# Shaping a minibinder against a fungal ACB domain

The target is an acyl-CoA-binding (ACB) domain-containing protein from Basidiomycota; the sequence may cover only one domain.

Target sequence: MVNTKAQFDKAVAIVKGLPADGPIKPSQEDKLAFYAHYKQANEGDVSGPAPGVFDFVGKAKYNAWKKIAGLSKEDAQVKYVELLKQMLSKSDDESSKNYLAEIEAAGAQA

The binder is a helical miniprotein of 79 residues.

Starting design: GEEEEYSEEEEEEDEIDRQFAQQMREYAREAIREARKNGISKEKVKKMYQETLEEMRGDEVFSKEAVRVFERTFKRHMQ

A model of the two together, with the target as the first chain:
Amino acid sequence: MVNTKAQFDKAVAIVKGLPADGPIKPSQEDKLAFYAHYKQANEGDVSGPAPGVFDFVGKAKYNAWKKIAGLSKEDAQVKYVELLKQMLSKSDDESSKNYLAEIEAAGAQA
Amino acid sequence: GEEEEYSEEEEEEDEIDRQFAQQMREYAREAIREARKNGISKEKVKKMYQETLEEMRGDEVFSKEAVRVFERTFKRHMQ
């Protein structure tokens, strides 16, 4: 009954729109997890050659994505939303409450 | 009224992902070994690190703390 794709799309928009100086501050682990689940949800398992030894940005992203290989695209969408909900639930500020409500509303849409 | 006194060490530990820091150190060691093995100049390796810093700073996937961890790791290996 929950529209997982709509929740995922909403969650992605929220994460990309988080103010850099706002009250919600993802950890470095959170940021890589959001990236990895986004890639898994849209593209599936990591593919292509591993980045070269000097491509540190690429290696960090590739390895984060590789760690979740095997998740279905739908399960990756669910995990992305869950990660965001967990992060938002740690805060008690008004922005976090509003984002949580937006995610729930998106899932209820037909 | 909340007191926000942090020691310098606590501030760094609170903001640094331990797993990411370990990963960056491993990547730096691997890169230096490869550069030595292939005769890649220190100047070329330094340029690659600078390009990485610029890439990280422009990428929302990486925090300011992550950039600082990378810079510290890079300086240690480049002397």
């Amino acid at each position: 009954m929950v529209n997982t794709k709509a929740q995922f799309d909403k969650a992605v928009a929220i994460v990309k729109g988080l103010p850099a100086d706002g009250p919600i501050k993802p950890s470095q682990e959170d940021k890589l997890a959001f990236y990895a689940h986004y890639k898994q949800a849209n593209e599936g398992d990591v593919s292509g050659p591993a980045p070269g030894v000097f491509d540190f940005v690429g290696k960090a992203k590739y390895n984060a994505w590789k760690k979740i290989a095997g998740l279905s695209k739908e399960d990756a969408q669910v995990k992305y939303v869950e990660l965001l909900k967990q992060m938002l639930s740690k805060s008690d500020d008004e922005s976090s409450k509003n984002y949580l409500a937006e995610i729930e509303a998106a899932g209820a849409q037909a | 009224g909340e007191e926000e006194e942090y020691s310098e060490e606590e501030e760094e530990e609170d903001e640094i992902d331990r797993q990411f820091a370990q990963q960056m150190r491993e990547y730096a060691r691997e890169a230096i070994r490869e550069a030595r093995k292939n005769g890649i100049s220190k100047e070329k390796v330094k340029k690659m690190y600078q390009e990485t810093l610029e890439e990280m700073r422009g990428d929302e996937v990486f925090s300011k703390e992550a950039v600082r961890v990378f810079e510290r790791t890079f300086k240690r290996h480049m002397q």

The target site combines a helical stretch bearing Gln28, Glu29, Lys31, Leu32 and Tyr35, a loop bearing Val53, Phe54 and Asp55, and a following helix that runs from Phe56 past Lys59 and Lys61 to Lys67.

All structures and binding outcomes here are computed predictions, not experimental measurements. Each variant applies its swaps to the binder and is compared with the best design so far, which stays in place unless outranked.

## 1. Positions 20, 63 and 70

Swapping phenylalanine 20 to serine, serine 63 to valine and phenylalanine 70 to tyrosine is predicted to be severely damaging. No reliable binding mode emerges. Originally, Phe20 and Ser63 both meet the target's Gln28, while Phe70 rests against its Phe56. Valine cannot make serine's side-chain hydrogen bond, a plausible cost, though any of the swaps could be responsible.

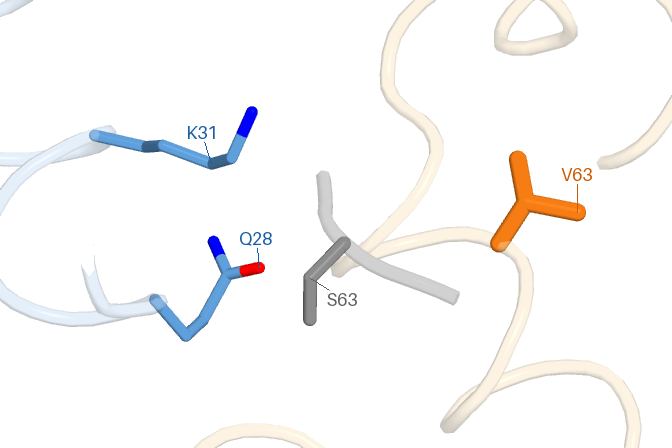
Serine 63 to valine, overlaid on the earlier pose near target Gln28 and Lys31, with the old side chain gray, the new one orange and target residues blue. These views use one predicted model apiece and draw its polar contacts as dashes; the text counts only contacts that most of the models share.

## 2. Positions 27 and 70

With tyrosine 27 to leucine and phenylalanine 70 to valine, the variant ranks lower. Leucine still lies against target Phe56 and Lys59, but lacks tyrosine's hydrogen bonds to Asn63 and the Lys59 backbone. Val70 only grazes Phe56, and the binder's Glu30 loses its salt bridge to Lys59. Smaller side chains probably cover this patch less well.

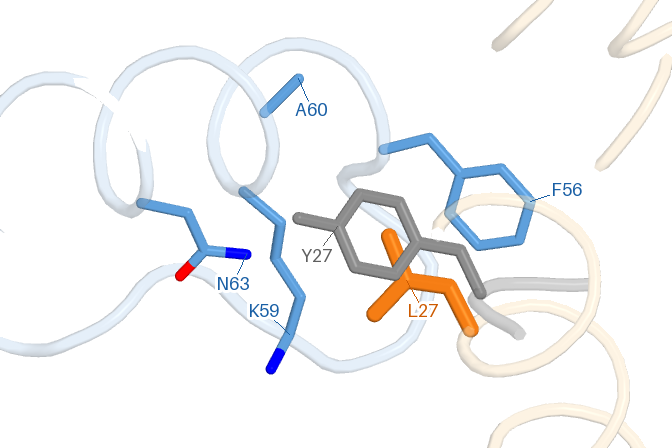
Tyrosine 27 to leucine, with target Phe56, Lys59, Ala60 and Asn63.

## 3. Positions 17 and 28

Aspartate 17 to serine and alanine 28 to valine are predicted to be tolerated, leaving the ranking about level. Ser17 brushes target Glu29, and Val28 sits more fully against target Phe56 than alanine does. The added contact brings no evident gain, and neither swap is kept.

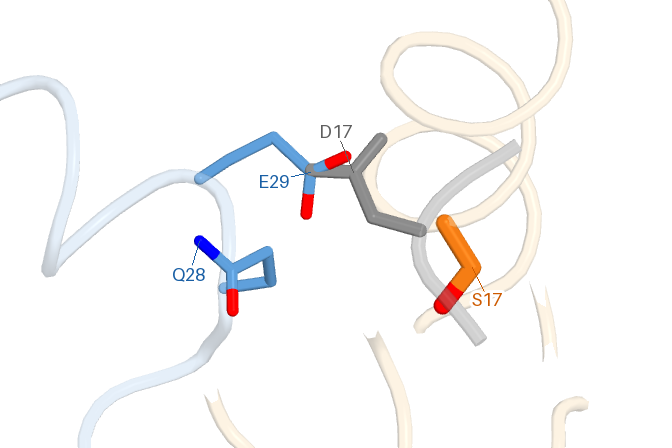
Aspartate 17 to serine, with target Gln28 and Glu29.

## 4. Positions 59 and 60

Changing aspartate 59 to glycine and glutamate 60 to leucine is strongly disfavored by the calculation, which finds no dependable pose. In the starting binder's central loop, Asp59 forms a salt bridge with target Lys61, and the backbone of Glu60 hydrogen-bonds to target Lys31. The swaps strip negative charge from beside these lysines, and glycine may also loosen the loop.

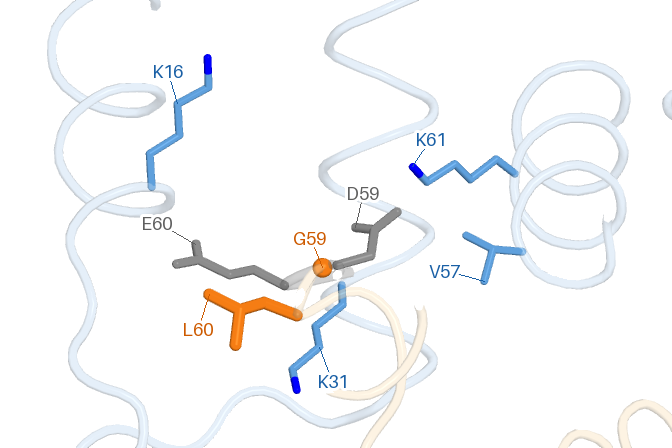
Aspartate 59 to glycine and glutamate 60 to leucine, with target Lys16, Lys31, Val57 and Lys61.

## 5. Positions 40, 61 and 62

This variant combines isoleucine 40 to histidine, valine 61 to tryptophan and phenylalanine 62 to histidine, and it ranks far lower. The binder cannot be placed with confidence. All the original side chains make nonpolar contacts with the target: Ile40 with Phe54, Val61 with Leu32 and Tyr35, and Phe62 with Val57 and Ala60. Tryptophan may be too bulky, and histidine too polar, for these surroundings.

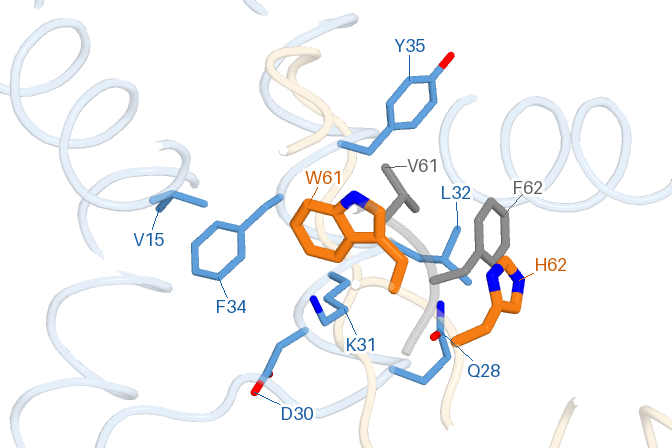
Valine 61 to tryptophan and phenylalanine 62 to histidine, overlaid on the earlier pose near target Gln28, Lys31, Leu32 and Tyr35.

## 6. Positions 27 and 61

Predicted affinity decreases with tyrosine 27 to glutamine and valine 61 to isoleucine. Ile61 keeps all of valine's target partners. Gln27 still reaches target Phe56 and Lys59, but gives up the contact with Ala60 and tyrosine's hydrogen bonds. That makes position 27 the likelier cause, although the binder's Met56 also parts from target Val57.

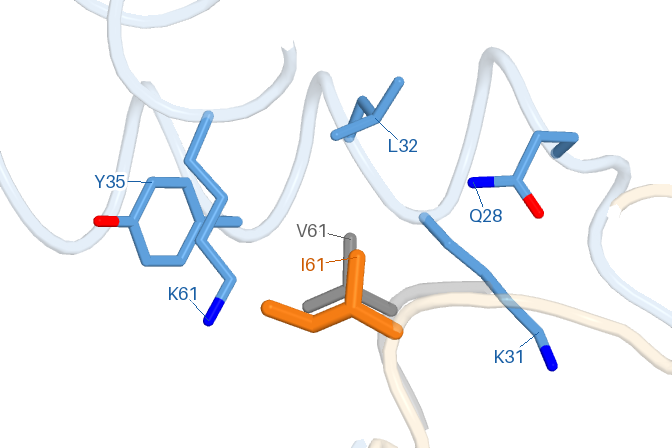
Valine 61 to isoleucine, with target Gln28, Lys31, Leu32, Tyr35 and Lys61.

## 7. Positions 27 and 60

For tyrosine 27 to aspartate with glutamate 60 to arginine, the predicted effect is roughly neutral. Asp27 trades tyrosine's hydrogen bonds for a salt bridge to target Lys59. Arg60 retains the backbone bond to target Lys31 and extends to the backbone of target Val15 and Lys16. These new interactions may offset the missing ring, and they show that position 60 need not be acidic. Neither swap is retained.

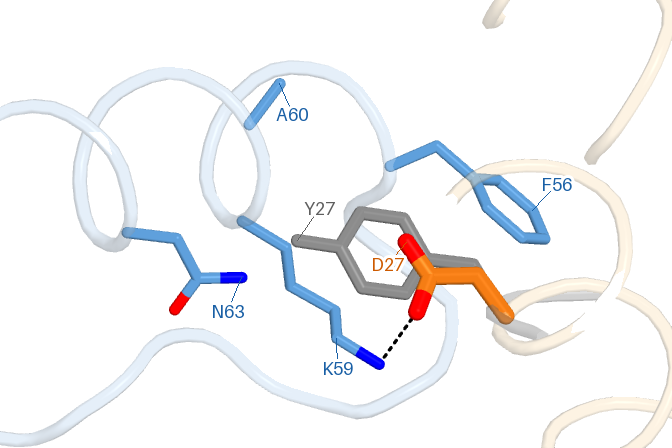
Tyrosine 27 to aspartate, with target Phe56, Lys59, Ala60 and Asn63.

## 8. Positions 34 and 61

Swapping glutamate 34 to valine and valine 61 to leucine is favored by the calculation. Val34 meets target Val53 and Phe54 as glutamate did, but without placing a charge against them. Leu61 keeps valine's contacts, including the backbone bond to target Gln28, and also reaches target Lys31. Either a better nonpolar match or the longer reach could explain the gain. Both swaps are carried forward.

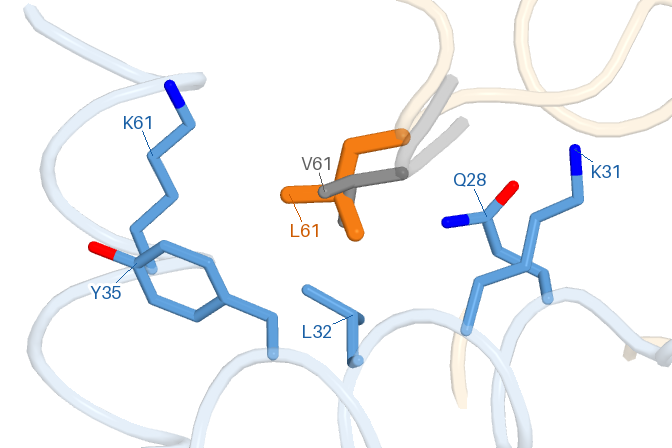
Valine 61 to leucine, with target Gln28, Lys31, Leu32, Tyr35 and Lys61.

## 9. Positions 27 and 59

Tyrosine 27 to alanine, paired with aspartate 59 to glutamate, has a negative predicted effect. Glu59 preserves the salt bridge to target Lys61, whereas Ala27 touches only target Phe56. The loss of tyrosine's surface and hydrogen bonds, with nothing in exchange, is the probable reason.

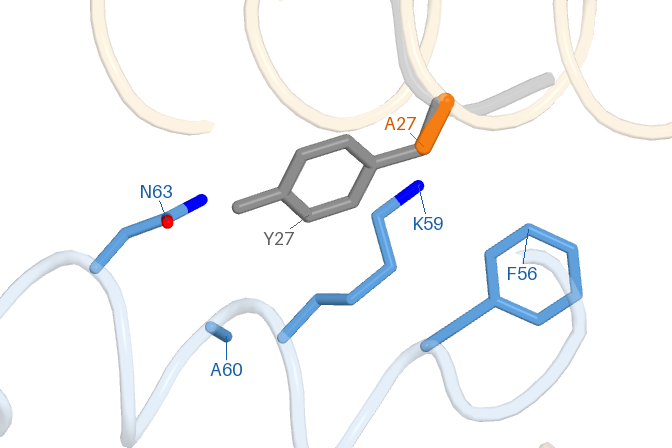
Tyrosine 27 to alanine, with target Phe56, Lys59, Ala60 and Asn63.

## 10. Positions 20 and 28

With phenylalanine 20 to methionine and alanine 28 to valine, predicted affinity increases. Met20 keeps phenylalanine's contact with target Leu32 but leaves Gln28 and Glu29, and Val28 has no stable target partner. Elsewhere, the binder's Gln19 gains a hydrogen bond to target Lys67 and its Met24 meets target Phe56, while its Tyr27 moves off target Lys59. The benefit may therefore come from a resettling of this helix. The variant becomes the best design so far.

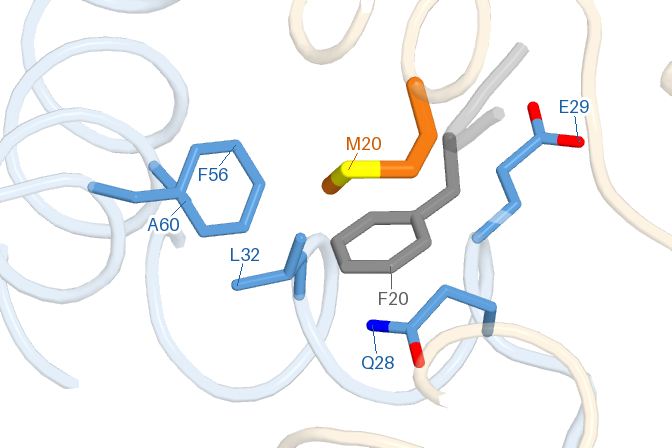
Phenylalanine 20 to methionine, with target Gln28, Glu29, Leu32, Phe56 and Ala60.

## 11. Positions 52 and 60

The variant with threonine 52 to glycine and glutamate 60 to aspartate ranks much lower. Asp60 maintains the backbone bond to target Lys31. Thr52 rests on target Phe56, but glycine scarcely reaches it, and the binder's Gln19 loses target Lys67. Glycine also tends to destabilize helices, making it the more likely liability.

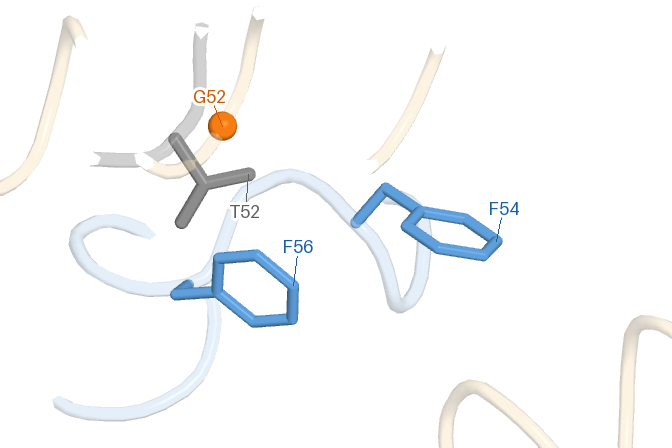
Threonine 52 to glycine, with target Phe54 and Phe56.

## 12. Positions 59 and 61

Predicted affinity falls sharply with aspartate 59 to serine and leucine 61 to phenylalanine. Ser59 touches target Val57 but cannot form the salt bridge to target Lys61. Phe61 loses leucine's contact with target Tyr35 and its backbone bond to target Gln28. The ring may displace the loop just as its charge pairing is removed.

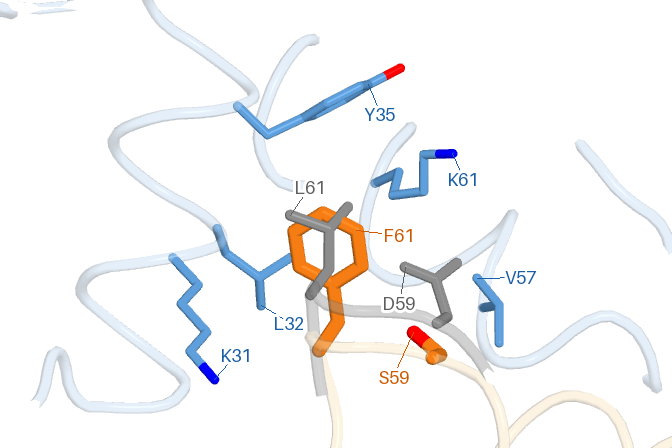
Leucine 61 to phenylalanine and aspartate 59 to serine, with target Lys31, Leu32, Tyr35, Val57 and Lys61.

## 13. Positions 17 and 62

Aspartate 17 to valine plus phenylalanine 62 to methionine is predicted to be highly damaging. No credible complex results. Valine removes a like-charge pairing with target Glu29, which seems unlikely to hurt in itself. Suspicion falls more on Met62, whose flexible chain may poorly replace a flat ring against target Val57 and Ala60.

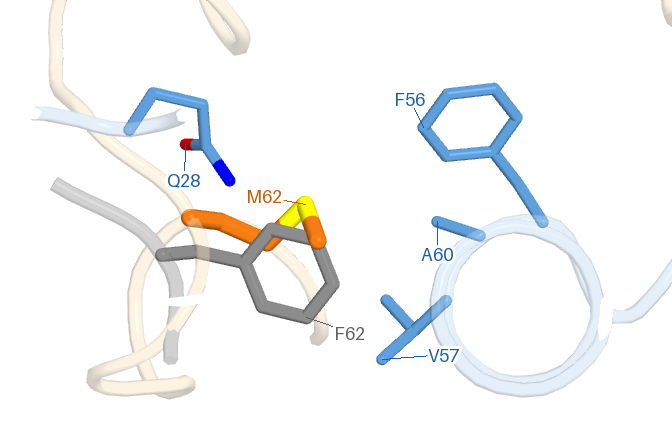
Phenylalanine 62 to methionine, with target Gln28, Phe56, Val57 and Ala60.

## 14. Positions 27, 48 and 63

The calculation heavily disfavors tyrosine 27 to leucine, methionine 48 to leucine and serine 63 to threonine together. Leu48 stays on target Phe54, and Thr63 keeps serine's hydrogen bonds to target Gln28. Tyr27 by now lies against Phe54 and bonds to its backbone; leucine does neither. The link from binder Gln19 to target Lys67 also disappears. These losses may contribute, but do not clearly account for so large a drop.

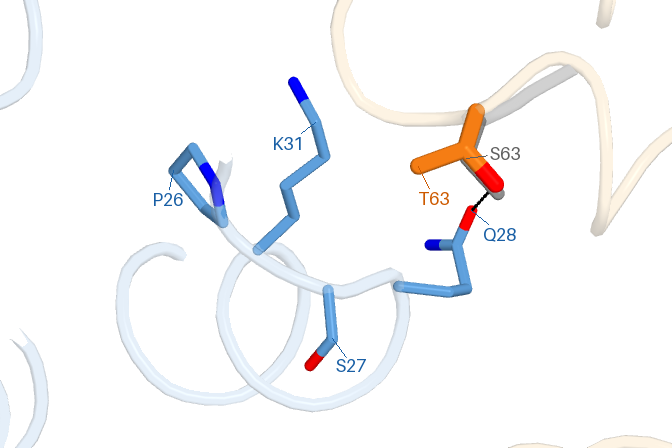
Serine 63 to threonine, with target Pro26, Ser27, Gln28 and Lys31.

## 15. Positions 55 and 61

Combining glutamate 55 to phenylalanine with leucine 61 to glutamate gives a strongly negative predicted effect. The binding mode becomes uncertain. Phe55 removes a like charge near target Asp55 but adds bulk beside target Val57. Glu61 puts a carboxylate where leucine nestles among target Tyr35, Lys31 and Lys61, and shedding water there may cost more than the lysines repay.

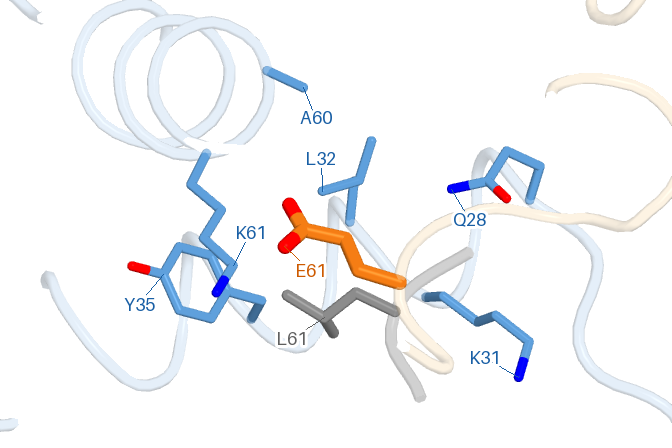
Leucine 61 to glutamate, overlaid on the earlier pose near target Lys31, Leu32, Tyr35 and Lys61.

## 16. Positions 45, 49 and 60

Valine 45 to isoleucine, tyrosine 49 to phenylalanine and glutamate 60 to aspartate are together predicted to be advantageous, and all are kept. Positions 45 and 49 have no lasting target contact before or after, and Asp60 retains the backbone bond to target Lys31. The binder's Met20 and Ile40 actually lose target contacts, so the interface does not explain the gain; better packing within the binder is one possibility. Asp60's presence here also points to Gly52 as the problem in variant 11.

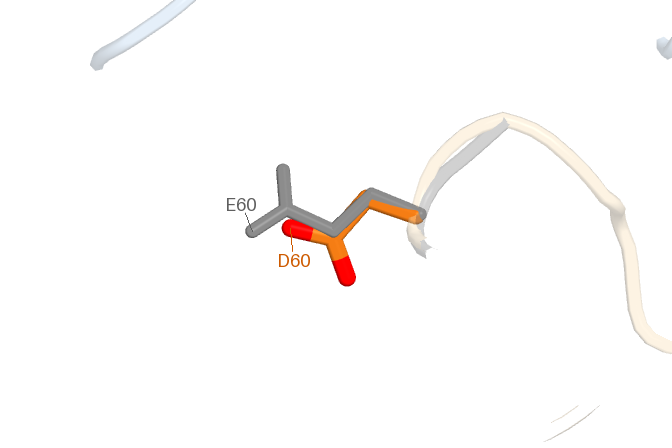
Glutamate 60 to aspartate, with no target residue near enough to be drawn.

## The resulting design

Variant 16 is the best overall, accumulating the swaps of variants 8, 10 and 16. It ranks far higher than the start, and its interface is predicted with confidence.

Final design: GEEEEYSEEEEEEDEIDRQMAQQMREYVREAIRVARKNGISKEKIKKMFQETLEEMRGDDLFSKEAVRVFERTFKRHMQ

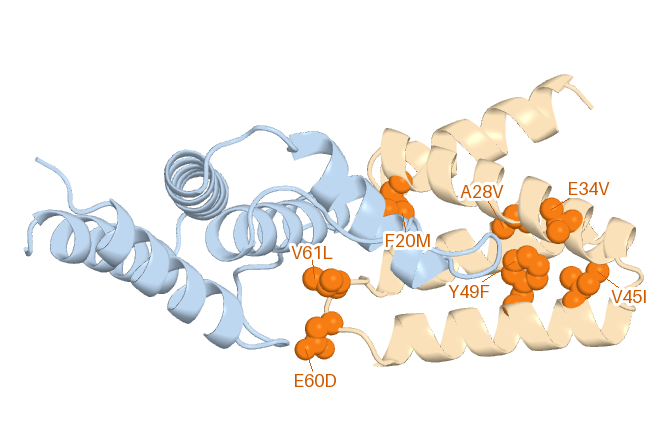
The final complex, with the target pale blue, the binder pale orange and side chains that differ from the start as orange spheres.

## What the target asks of a binder

Because swaps always came in groups, preferences at single positions are inferences.

The predictions favor a broad, mostly nonpolar cover for the target's Phe54 and Phe56. The binder's Ala31, Val34, Ala35 and Met48 meet the first, and its Met24, Thr52, Met56 and Phe70 the second. Tyr27 spans both and adds a hydrogen bond. Its replacements fare worse, except for aspartate accompanied by Arg60.

In the binder's central loop, the predictions favor an acid at 59 for target Lys61, a medium aliphatic residue such as leucine at 61 against target Tyr35, phenylalanine at 62 over target Val57 and Ala60, and serine at 63 bonded to target Gln28. Position 60 binds through its backbone and accepts either charge in the combinations tried. At the rim, binder Gln19 and Gln23 hydrogen-bond to target Lys67 and Asn63.

The calculations argue against binder variants that lose the charge at 59, put an aromatic or acidic residue at 61, replace Phe62 or Phe70, or introduce glycine at 52.